# Design review: a minibinder for a Pseudomonadota acyl-CoA thioesterase

Target, an acyl-CoA thioesterase from Pseudomonadota: MKEPAIRTRAMPKDTNSAGDIWGGWLLAQMDLAGEAAARERTRCRVVTVAVDAMEFLRPVKVGDVVSFYADVVEEGRTSLIVEVRAIANSEDSGIKHRVTEGRFTFVAIGPDGSPQKVDPGQRR

Starting binder, 87 residues: MSRPFELPDGRVVYVVRYVDADGRRKVGYLYAPPESQARLERRLGRALEEASGSRIVELSLEPLENAPLESASSDRAARRAMAAVAA

A model of the two together, with the target as the first chain:
Amino acid sequence: MKEPAIRTRAMPKDTNSAGDIWGGWLLAQMDLAGEAAARERTRCRVVTVAVDAMEFLRPVKVGDVVSFYADVVEEGRTSLIVEVRAIANSEDSGIKHRVTEGRFTFVAIGPDGSPQKVDPGQRR
Amino acid sequence: MSRPFELPDGRVVYVVRYVDADGRRKVGYLYAPPESQARLERRLGRALEEASGSRIVELSLEPLENAPLESASSDRAARRAMAAVAA
Repeated sequence: MKEPAIRTRAMPKDTNSAGDIWGGWLLAQMDLAGEAAARERTRCRVVTVAVDAMEFLRPVKVGDVVSFYADVVEEGRTSLIVEVRAIANSEDSGIKHRVTEGRFTFVAIGPDGSPQKVDPGQRR
Repeated sequence: MSRPFELPDGRVVYVVRYVDADGRRKVGYLYAPPESQARLERRLGRALEEASGSRIVELSLEPLENAPLESASSDRAARRAMAAVAA
């Protein structure tokens, strides 16, 4: 069974003024998960440059345990696209459901911060 | 804490909204270095037209802290353009 890159609980401190879990919190967790996968694939420092193909399927609620799964789906010369999926385990029902997914573009960077070629890695 | 969505290197996350030549509305997220939004919009507009090979009808950027997250479609040209201006 695949391990999530991040598993964390949505807490009251993560809410906006209306008491809802803030979407920025969710994006930040997805970004960290994608970064972990990109670093693991390339063994390089990476930076996020863009996100697209974003789907928001259900809101996250306080108390949900959210697992973030990340898979590298494309590799370029200096960049990667990582698909990140968030699965919430609802505190109220215990049922797991998808909450969001998105495609994060990362660029591998060298010690001077400029783009560098990614390691070819394994074929997958 | 994590609000607004702060990046350790001072970059800003923008919601990018634009309309392509076919009238399709597109949404994406751009991680950009701190620069004037007007300058960034001009750089991105040129990059989008170059990557797509067609005119961009409308373009706007909004810092993420001022906007809710929105679902966004996949768009290879937009991805390339955003990566070019973010690097």

The site centres on a target strand running from Val46 to Phe56. To one side lie Trp22 and a helix bearing Leu27 and Asp31; to the other, Ile81, Thr105 and Val107. The starting binder pairs its second strand with the target's, covers neighbouring surface with loops, and rests its C-terminal helix on the sheet.

All structures and outcomes here are model predictions, untested by experiment. Each mutant is made from, and compared with, the working design, the best so far. Substitutions are always in the binder, and three-letter names denote target residues unless marked as the binder's.

## The strand edge and its neighbours

The first mutant changes tyrosine 29 to methionine, leucine 69 to valine, glutamate 70 to valine and serine 74 to leucine. The tyrosine pairs with Val51 and touches Met54, the leucine covers Gly23, Leu27 and Phe56, and the other two only graze the target. The mutant comes out behind in the prediction. Methionine keeps the tyrosine's contacts and the new leucine reaches Asp52, but valine 69 scarcely meets Phe56, and loop hydrogen bonds to Asp52, Met54 and Phe56 disappear. A loosened loop is a plausible cause, though no substitution is isolated.

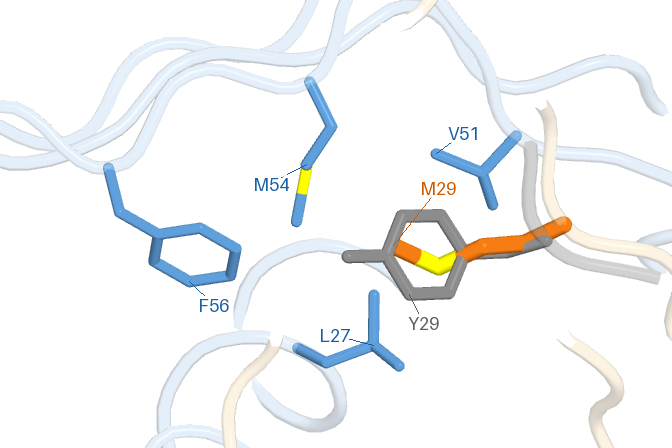
Tyrosine 29 to methionine beside Leu27, Val51, Met54 and Phe56, with the old side chain gray, the new one orange and target residues blue. These views use one predicted model apiece and draw its polar contacts as dashes; the text goes by what most predictions agree on, which may be fewer bonds.

Serine 73 to threonine alters a loop residue that brushes Asp52 and Ala53. The result is a better predicted binder and becomes the working design. Threonine makes a backbone hydrogen bond with Ala53, and the binder's Ala72 settles against Asp52 and Met54, although some contacts elsewhere lapse. The branched side chain may favor an extended backbone suited to strand pairing.

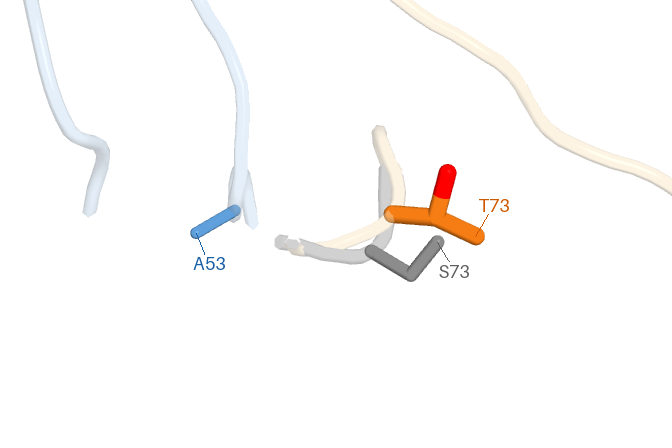
Serine 73 to threonine beside Ala53.

Arginine 79 to proline replaces a helix residue that forms a salt bridge with Asp52 and lies on Ile81, near the like-charged Arg103. This is predicted to destabilize the complex. Proline hardly reaches Asp52 or Thr105; losing the salt bridge and straining the helix probably outweigh any relief from charge repulsion.

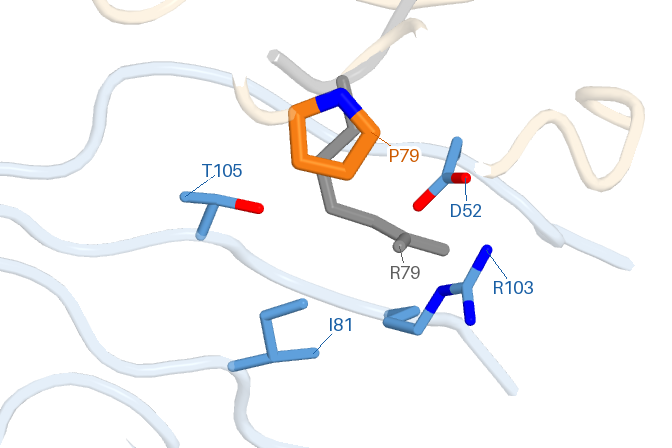
Arginine 79 to proline among Asp52, Ile81, Arg103 and Thr105.

Glycine 28 to arginine adds a side chain in the binder's second strand, where contact with Val51 is faint. By the model, this mutant is far less likely to bind. Arginine only skims Val51 and Asp52, while the binder's Ala72 loses its packing on Asp52 and Met54. There may be no room for such bulk without displacing the loop.

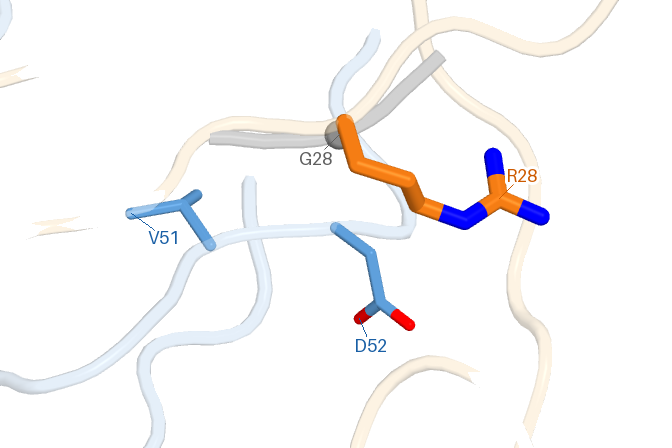
Glycine 28 to arginine near Val51 and Asp52.

## The long loop and the C-terminal helix

Next come asparagine 66 to aspartate, serine 71 to proline, serine 74 to proline and alanine 83 to isoleucine. The asparagine rests on Trp22, serine 71 hydrogen-bonds to the Met54 backbone, serine 74 touches Ala53, and the alanine grazes Val49 and Thr105. The combination is predicted to be advantageous, and all four are carried forward. Aspartate stays on Trp22, the prolines sit against Phe56 and Ala53, and isoleucine reaches Thr105. A stiffer loop and fuller helix packing could both contribute, but their shares cannot be separated.

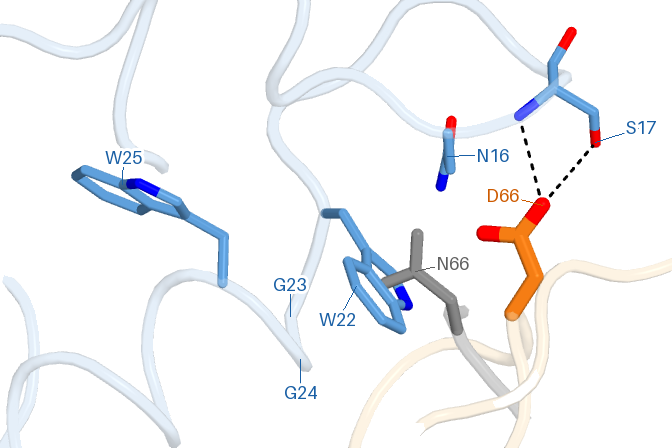
Asparagine 66 to aspartate near Asn16, Ser17 and Trp22.

Alanine 87 to leucine enlarges the last residue, which barely reaches Pro115. The change is predicted to be tolerated, with no clear gain, and is not kept. Leucine does contact Val107 and Pro115, but packing at a potentially mobile chain end may be worth little.

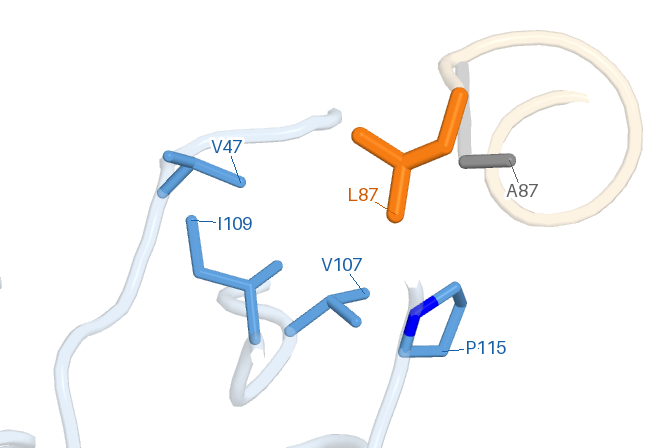
Alanine 87 to leucine among Val47, Val107, Ile109 and Pro115.

Back at the strand edge, tyrosine 29 to threonine shrinks the residue that pairs with and leans on Val51. The mutant falls far behind in the prediction. Threonine retains both interactions, so local contacts do not explain the loss. The binder's Ala72 again lifts off Asp52 and Met54, suggesting that the ring helps support the adjacent loop.

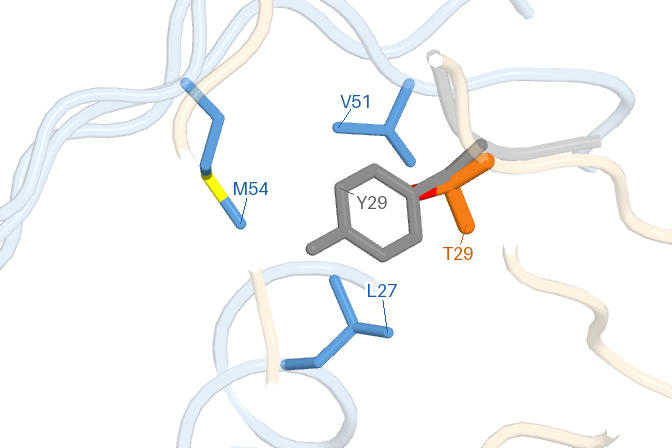
Tyrosine 29 to threonine near Leu27, Val51 and Met54.

Methionine 82 to phenylalanine swaps the helix side chain covering Ala50. Predicted binding is essentially unchanged, so methionine stays. The ring covers the same alanine, and the binder's Arg79 gains a salt bridge with Glu74 without evident benefit. This patch seems to accept either large hydrophobic group.

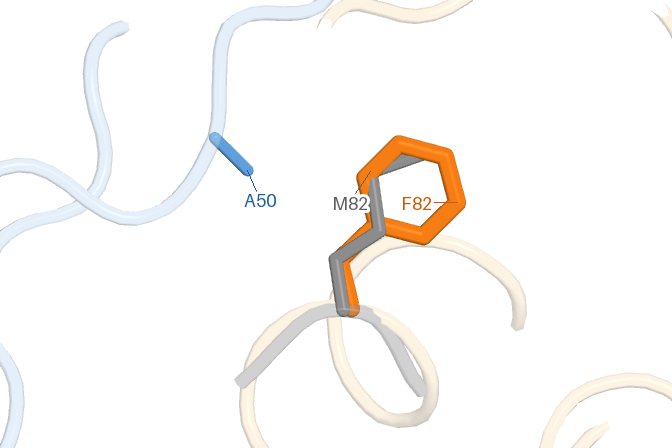
Methionine 82 to phenylalanine against Ala50.

## The surface from Asp52 to Phe56

One mutant combines leucine 64 to methionine, proline 71 to glycine and aspartate 75 to phenylalanine. The leucine grazes Leu27, the proline lies on Phe56, and the aspartate's backbone hydrogen-bonds to Asp52. It is a much poorer predicted binder, and the model cannot place it reliably. Glycine may leave the loop too flexible, but either of the other substitutions could be responsible.

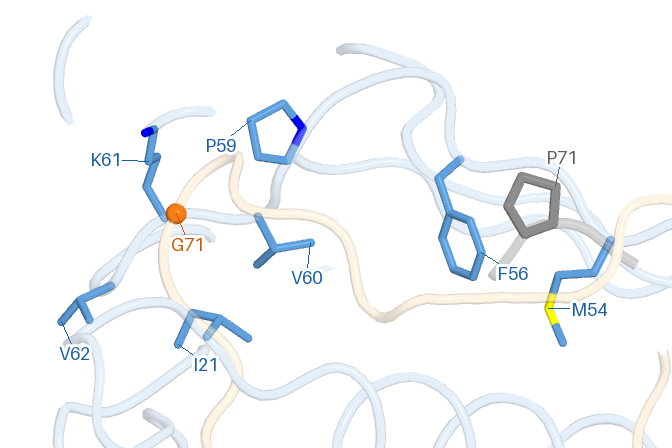
Proline 71 to glycine, laid onto the earlier pose, near Met54, Phe56 and Pro59.

Glutamate 70 to tryptophan alters a loop residue in only glancing contact with Phe56. The substitution is predicted to be severely damaging. Tryptophan merely brushes Met54, so its large ring finds no pocket. The contacts offer little further explanation; an exposed position may simply suit a charged residue better.

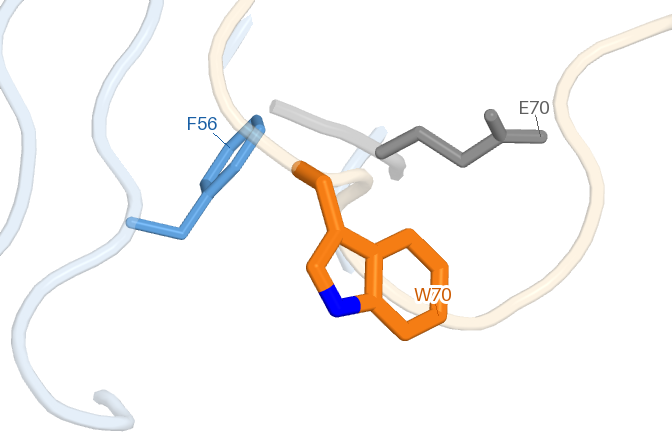
Glutamate 70 to tryptophan near Phe56.

Alanine 72 to leucine enlarges a residue that nestles against Asp52 and Met54 and makes backbone hydrogen bonds with Ala53 and Met54. The model rates this mutant far less likely to bind. Leucine touches more of the strand, from Val51 to Met54, but its backbone bond to Ala53 is gone and the binder's Pro71 leaves Phe56. The extra bulk probably wedges the loop away.

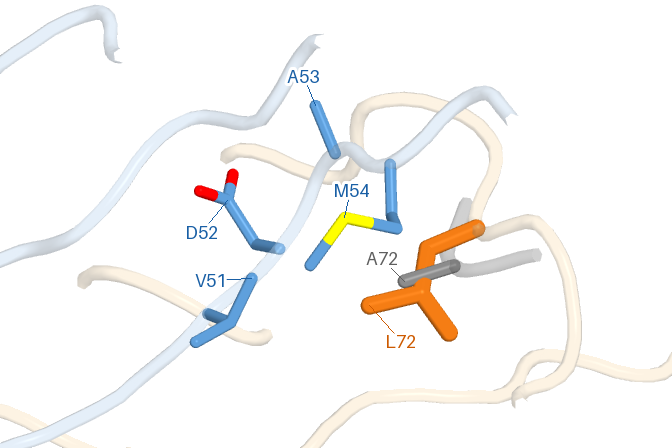
Alanine 72 to leucine against Val51, Asp52, Ala53 and Met54.

## The central strand and its flanks

Tyrosine 31 to glycine is tried with proline 74 to tyrosine, arginine 76 to lysine and arginine 79 to tyrosine. Tyrosine 31 pairs with Val49 and contacts Asp31 and Thr48, and the proline touches Ala53. The arginines form salt bridges with Glu74 and Asp52 respectively, the latter also lying on Ile81 and Thr105. The set is predicted to destabilize the complex greatly, leaving no dependable pose. Removing a central side chain and the charge facing Asp52 together may be too much.

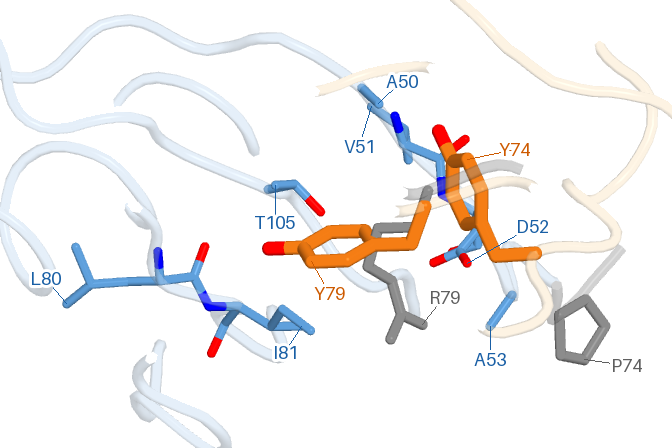
Arginine 79 to tyrosine and proline 74 to tyrosine, laid onto the earlier pose, near Asp52, Ala53, Ile81 and Thr105.

Another mutant takes phenylalanine 5 to methionine, glutamate 65 to proline, leucine 69 to histidine and arginine 76 to glutamate. The phenylalanine spans Trp22, Gly24, Leu27 and Ala28, the glutamate has no stable partner, the leucine covers Gly23 and Phe56, and the arginine pairs with Glu74. It comes out far behind in the prediction, with its placement uncertain. Weaker hydrophobic cover and a negative charge facing Glu74 are both plausible causes.

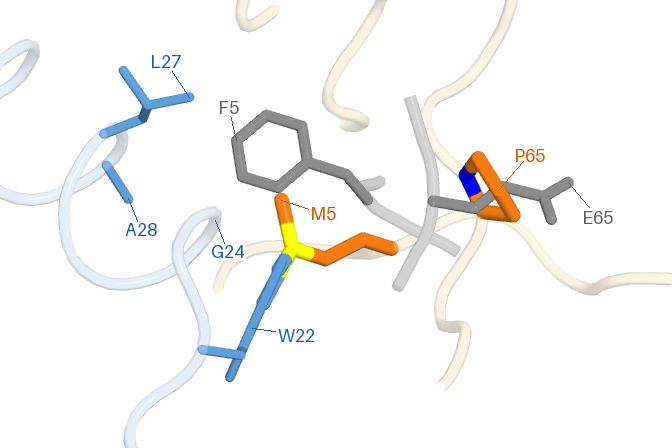
Phenylalanine 5 to methionine and glutamate 65 to proline, with Trp22, Gly24, Leu27 and Ala28.

Arginine 11 to leucine accompanies glutamate 65 to isoleucine and isoleucine 83 to glutamine. The arginine hydrogen-bonds to the Thr48 backbone, the glutamate has no lasting contact, and the isoleucine rests on Thr105. Together they are predicted to be very damaging. Leucine cannot make the arginine's bond, isoleucine 65 only grazes Trp22, and glutamine brings a polar amide against Val49 and Val107. The lost bond and the polarity mismatch may each cost something.

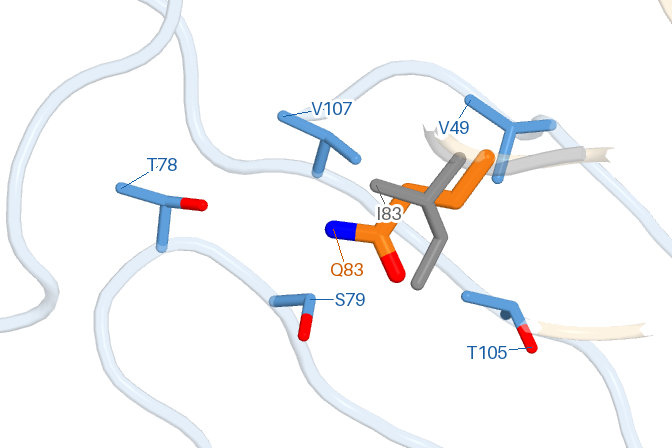
Isoleucine 83 to glutamine among Val49, Thr105 and Val107.

Arginine 11 to leucine recurs with tyrosine 31 to arginine, leucine 69 to methionine and aspartate 75 to alanine. The original residues contact, in turn, the Thr48 backbone, Asp31 with Thr48 and Val49, Gly23 with Phe56, and Asp52. This is a far poorer predicted binder, for which no trustworthy arrangement emerges. Although Asp31 is nearby, arginine at position 31 would face largely nonpolar surface, one possible cause among several.

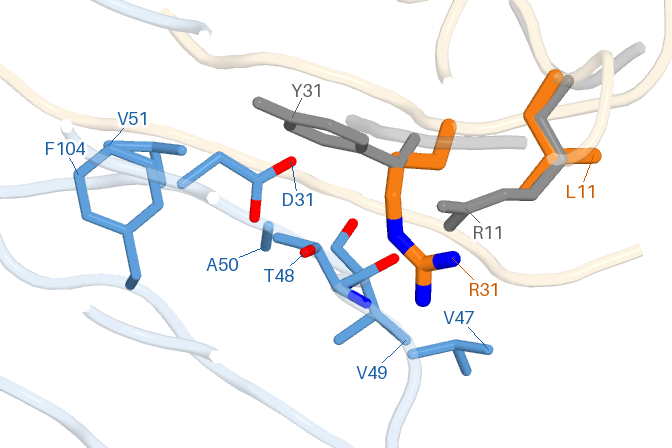
Tyrosine 31 to arginine and arginine 11 to leucine, laid onto the earlier pose, near Asp31, Thr48, Val49 and Val51.

Aspartate 9 to glutamine, aspartate 22 to arginine and tyrosine 31 to methionine are tested together. Neither aspartate has a steady target contact, while the tyrosine meets Asp31, Thr48 and Val49. By the model, the mutant is more likely to bind, and it becomes the working design. Methionine keeps the Val49 pairing and packs along Leu27 and Thr48 through Val51. Glutamine hydrogen-bonds to Glu35, arginine stays clear of the target, and the binder's Leu7 settles onto Asp31 and Thr48. A better hydrophobic fit and less negative charge near an acidic helix may both help.

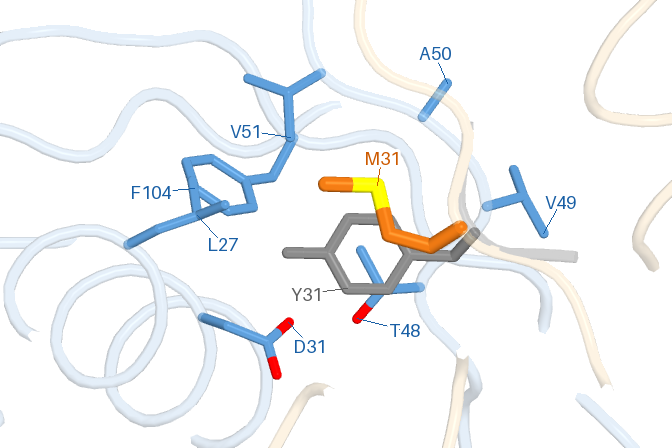
Tyrosine 31 to methionine among Leu27, Asp31, Thr48, Val49, Ala50 and Val51.

## The two ends of the binder

Leucine 7 to threonine is combined with arginine 39 to glutamate and alanine 87 to leucine. The leucine lies on Asp31 and Thr48, the arginine has no regular target contact, and the alanine now touches Val107. The prediction puts this mutant far behind, without a reliable pose. Leucine 87 alone was tolerated in an earlier design, so suspicion falls on lost packing at position 7 or the charge reversal.

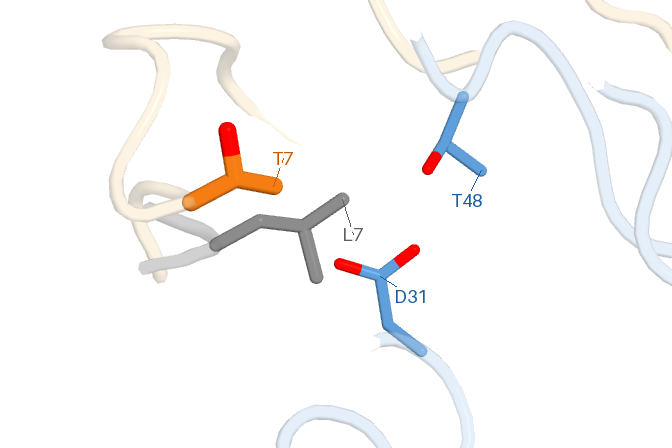
Leucine 7 to threonine, laid onto the earlier pose, beside Asp31 and Thr48.

Glutamate 65 to methionine joins isoleucine 83 to phenylalanine, alanine 86 to methionine and alanine 87 to tryptophan. The glutamate's backbone now bonds to Trp22, the isoleucine covers Thr105 and Val107, and the alanines touch Val49 and Val107 respectively. These substitutions are predicted to destabilize the complex markedly. Tryptophan spreads over Val47, Val49, Val107 and Pro115 and bonds to the Gly113 backbone, while methionine 86 stays on Val49. However, the Trp22 bond, the packing of position 83 on Thr105 and that of the binder's Leu7 on Thr48 all go. The combined bulk may shift the binder out of its seat.

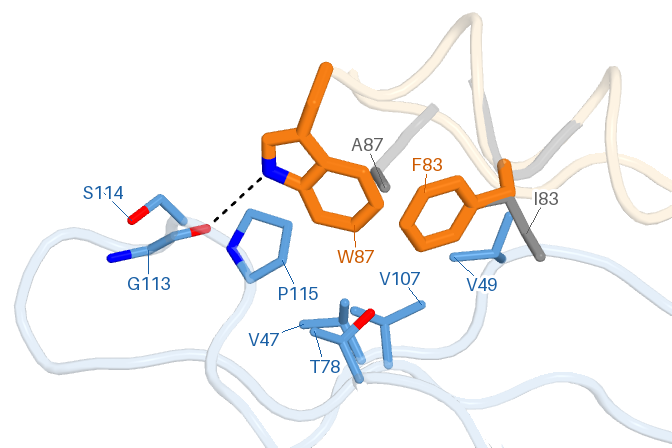
Alanine 87 to tryptophan and isoleucine 83 to phenylalanine, with the old binder laid onto the new pose, near Val47, Val49, Val107 and Pro115.

Phenylalanine 5 to tryptophan comes with leucine 7 to phenylalanine, leucine 30 to isoleucine and aspartate 66 to methionine. The phenylalanine rests on Trp22 and Gly24, leucine 7 on Asp31 and Thr48, leucine 30 grazes Val49, and the aspartate now hydrogen-bonds to Ser17. The mutant is a poorer predicted binder. Both new rings move toward Ala28, isoleucine adds nothing, and methionine loses Ser17. The binder's Gln9 and Thr73 also lose their bonds to Glu35 and Ala53, suggesting that larger side chains disturb the fit.

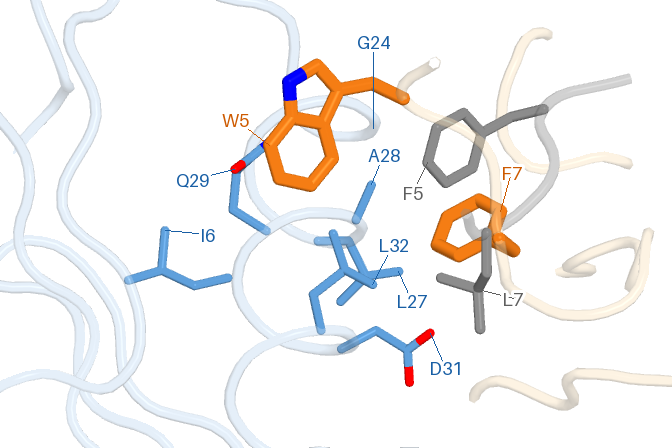
Phenylalanine 5 to tryptophan and leucine 7 to phenylalanine, with the old binder laid onto the new pose, near Gly24, Leu27, Ala28 and Asp31.

## The whole interface

The best design overall is the one that introduced methionine 31: MSRPFELPQGRVVYVVRYVDARGRRKVGYLMAPPESQARLERRLGRALEEASGSRIVELSLEPLEDAPLEPATPDRAARRAMIAVAA

It also carries the binder's Gln9, Arg22, Asp66, Pro71, Thr73, Pro74 and Ile83. It is a far better predicted binder than the start, and its interface is modelled with confidence.

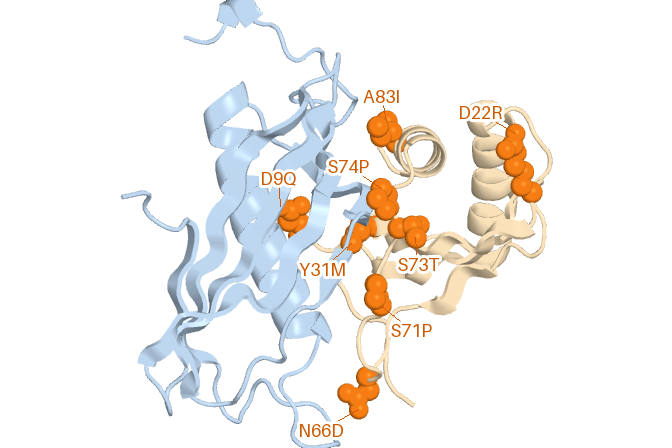
The final complex, with the target pale blue, the binder pale orange and side chains that differ from the start as orange spheres.

The predictions favor backbone pairing along the target strand: binder positions 31 and 29 with Val49 and Val51, then 72 and 73 with Ala53 and Met54. They prefer glycine at 28, tyrosine at 29, alanine at 72 and threonine at 73. Methionine at 31 and prolines at 71 and 74 belong to the best combination, though none was tested alone.

On the flanks, the favored design puts the binder's Phe5 on Trp22, Leu7 on Thr48, Leu69 on Phe56 and Ile83 on Thr105 and Val107, with either methionine or phenylalanine at 82 over Ala50. Its polar anchors are the binder's Arg79 to Asp52, Arg11 to the Thr48 backbone, Gln9 to Glu35 and Asp66 to Ser17.

The predictions argue against bulk at 28, 70 or 72, threonine at 29, proline at 79, and crowding either end of the binder with larger residues. In these models, extra contact does not pay when existing hydrogen bonds and close packing are given up for it.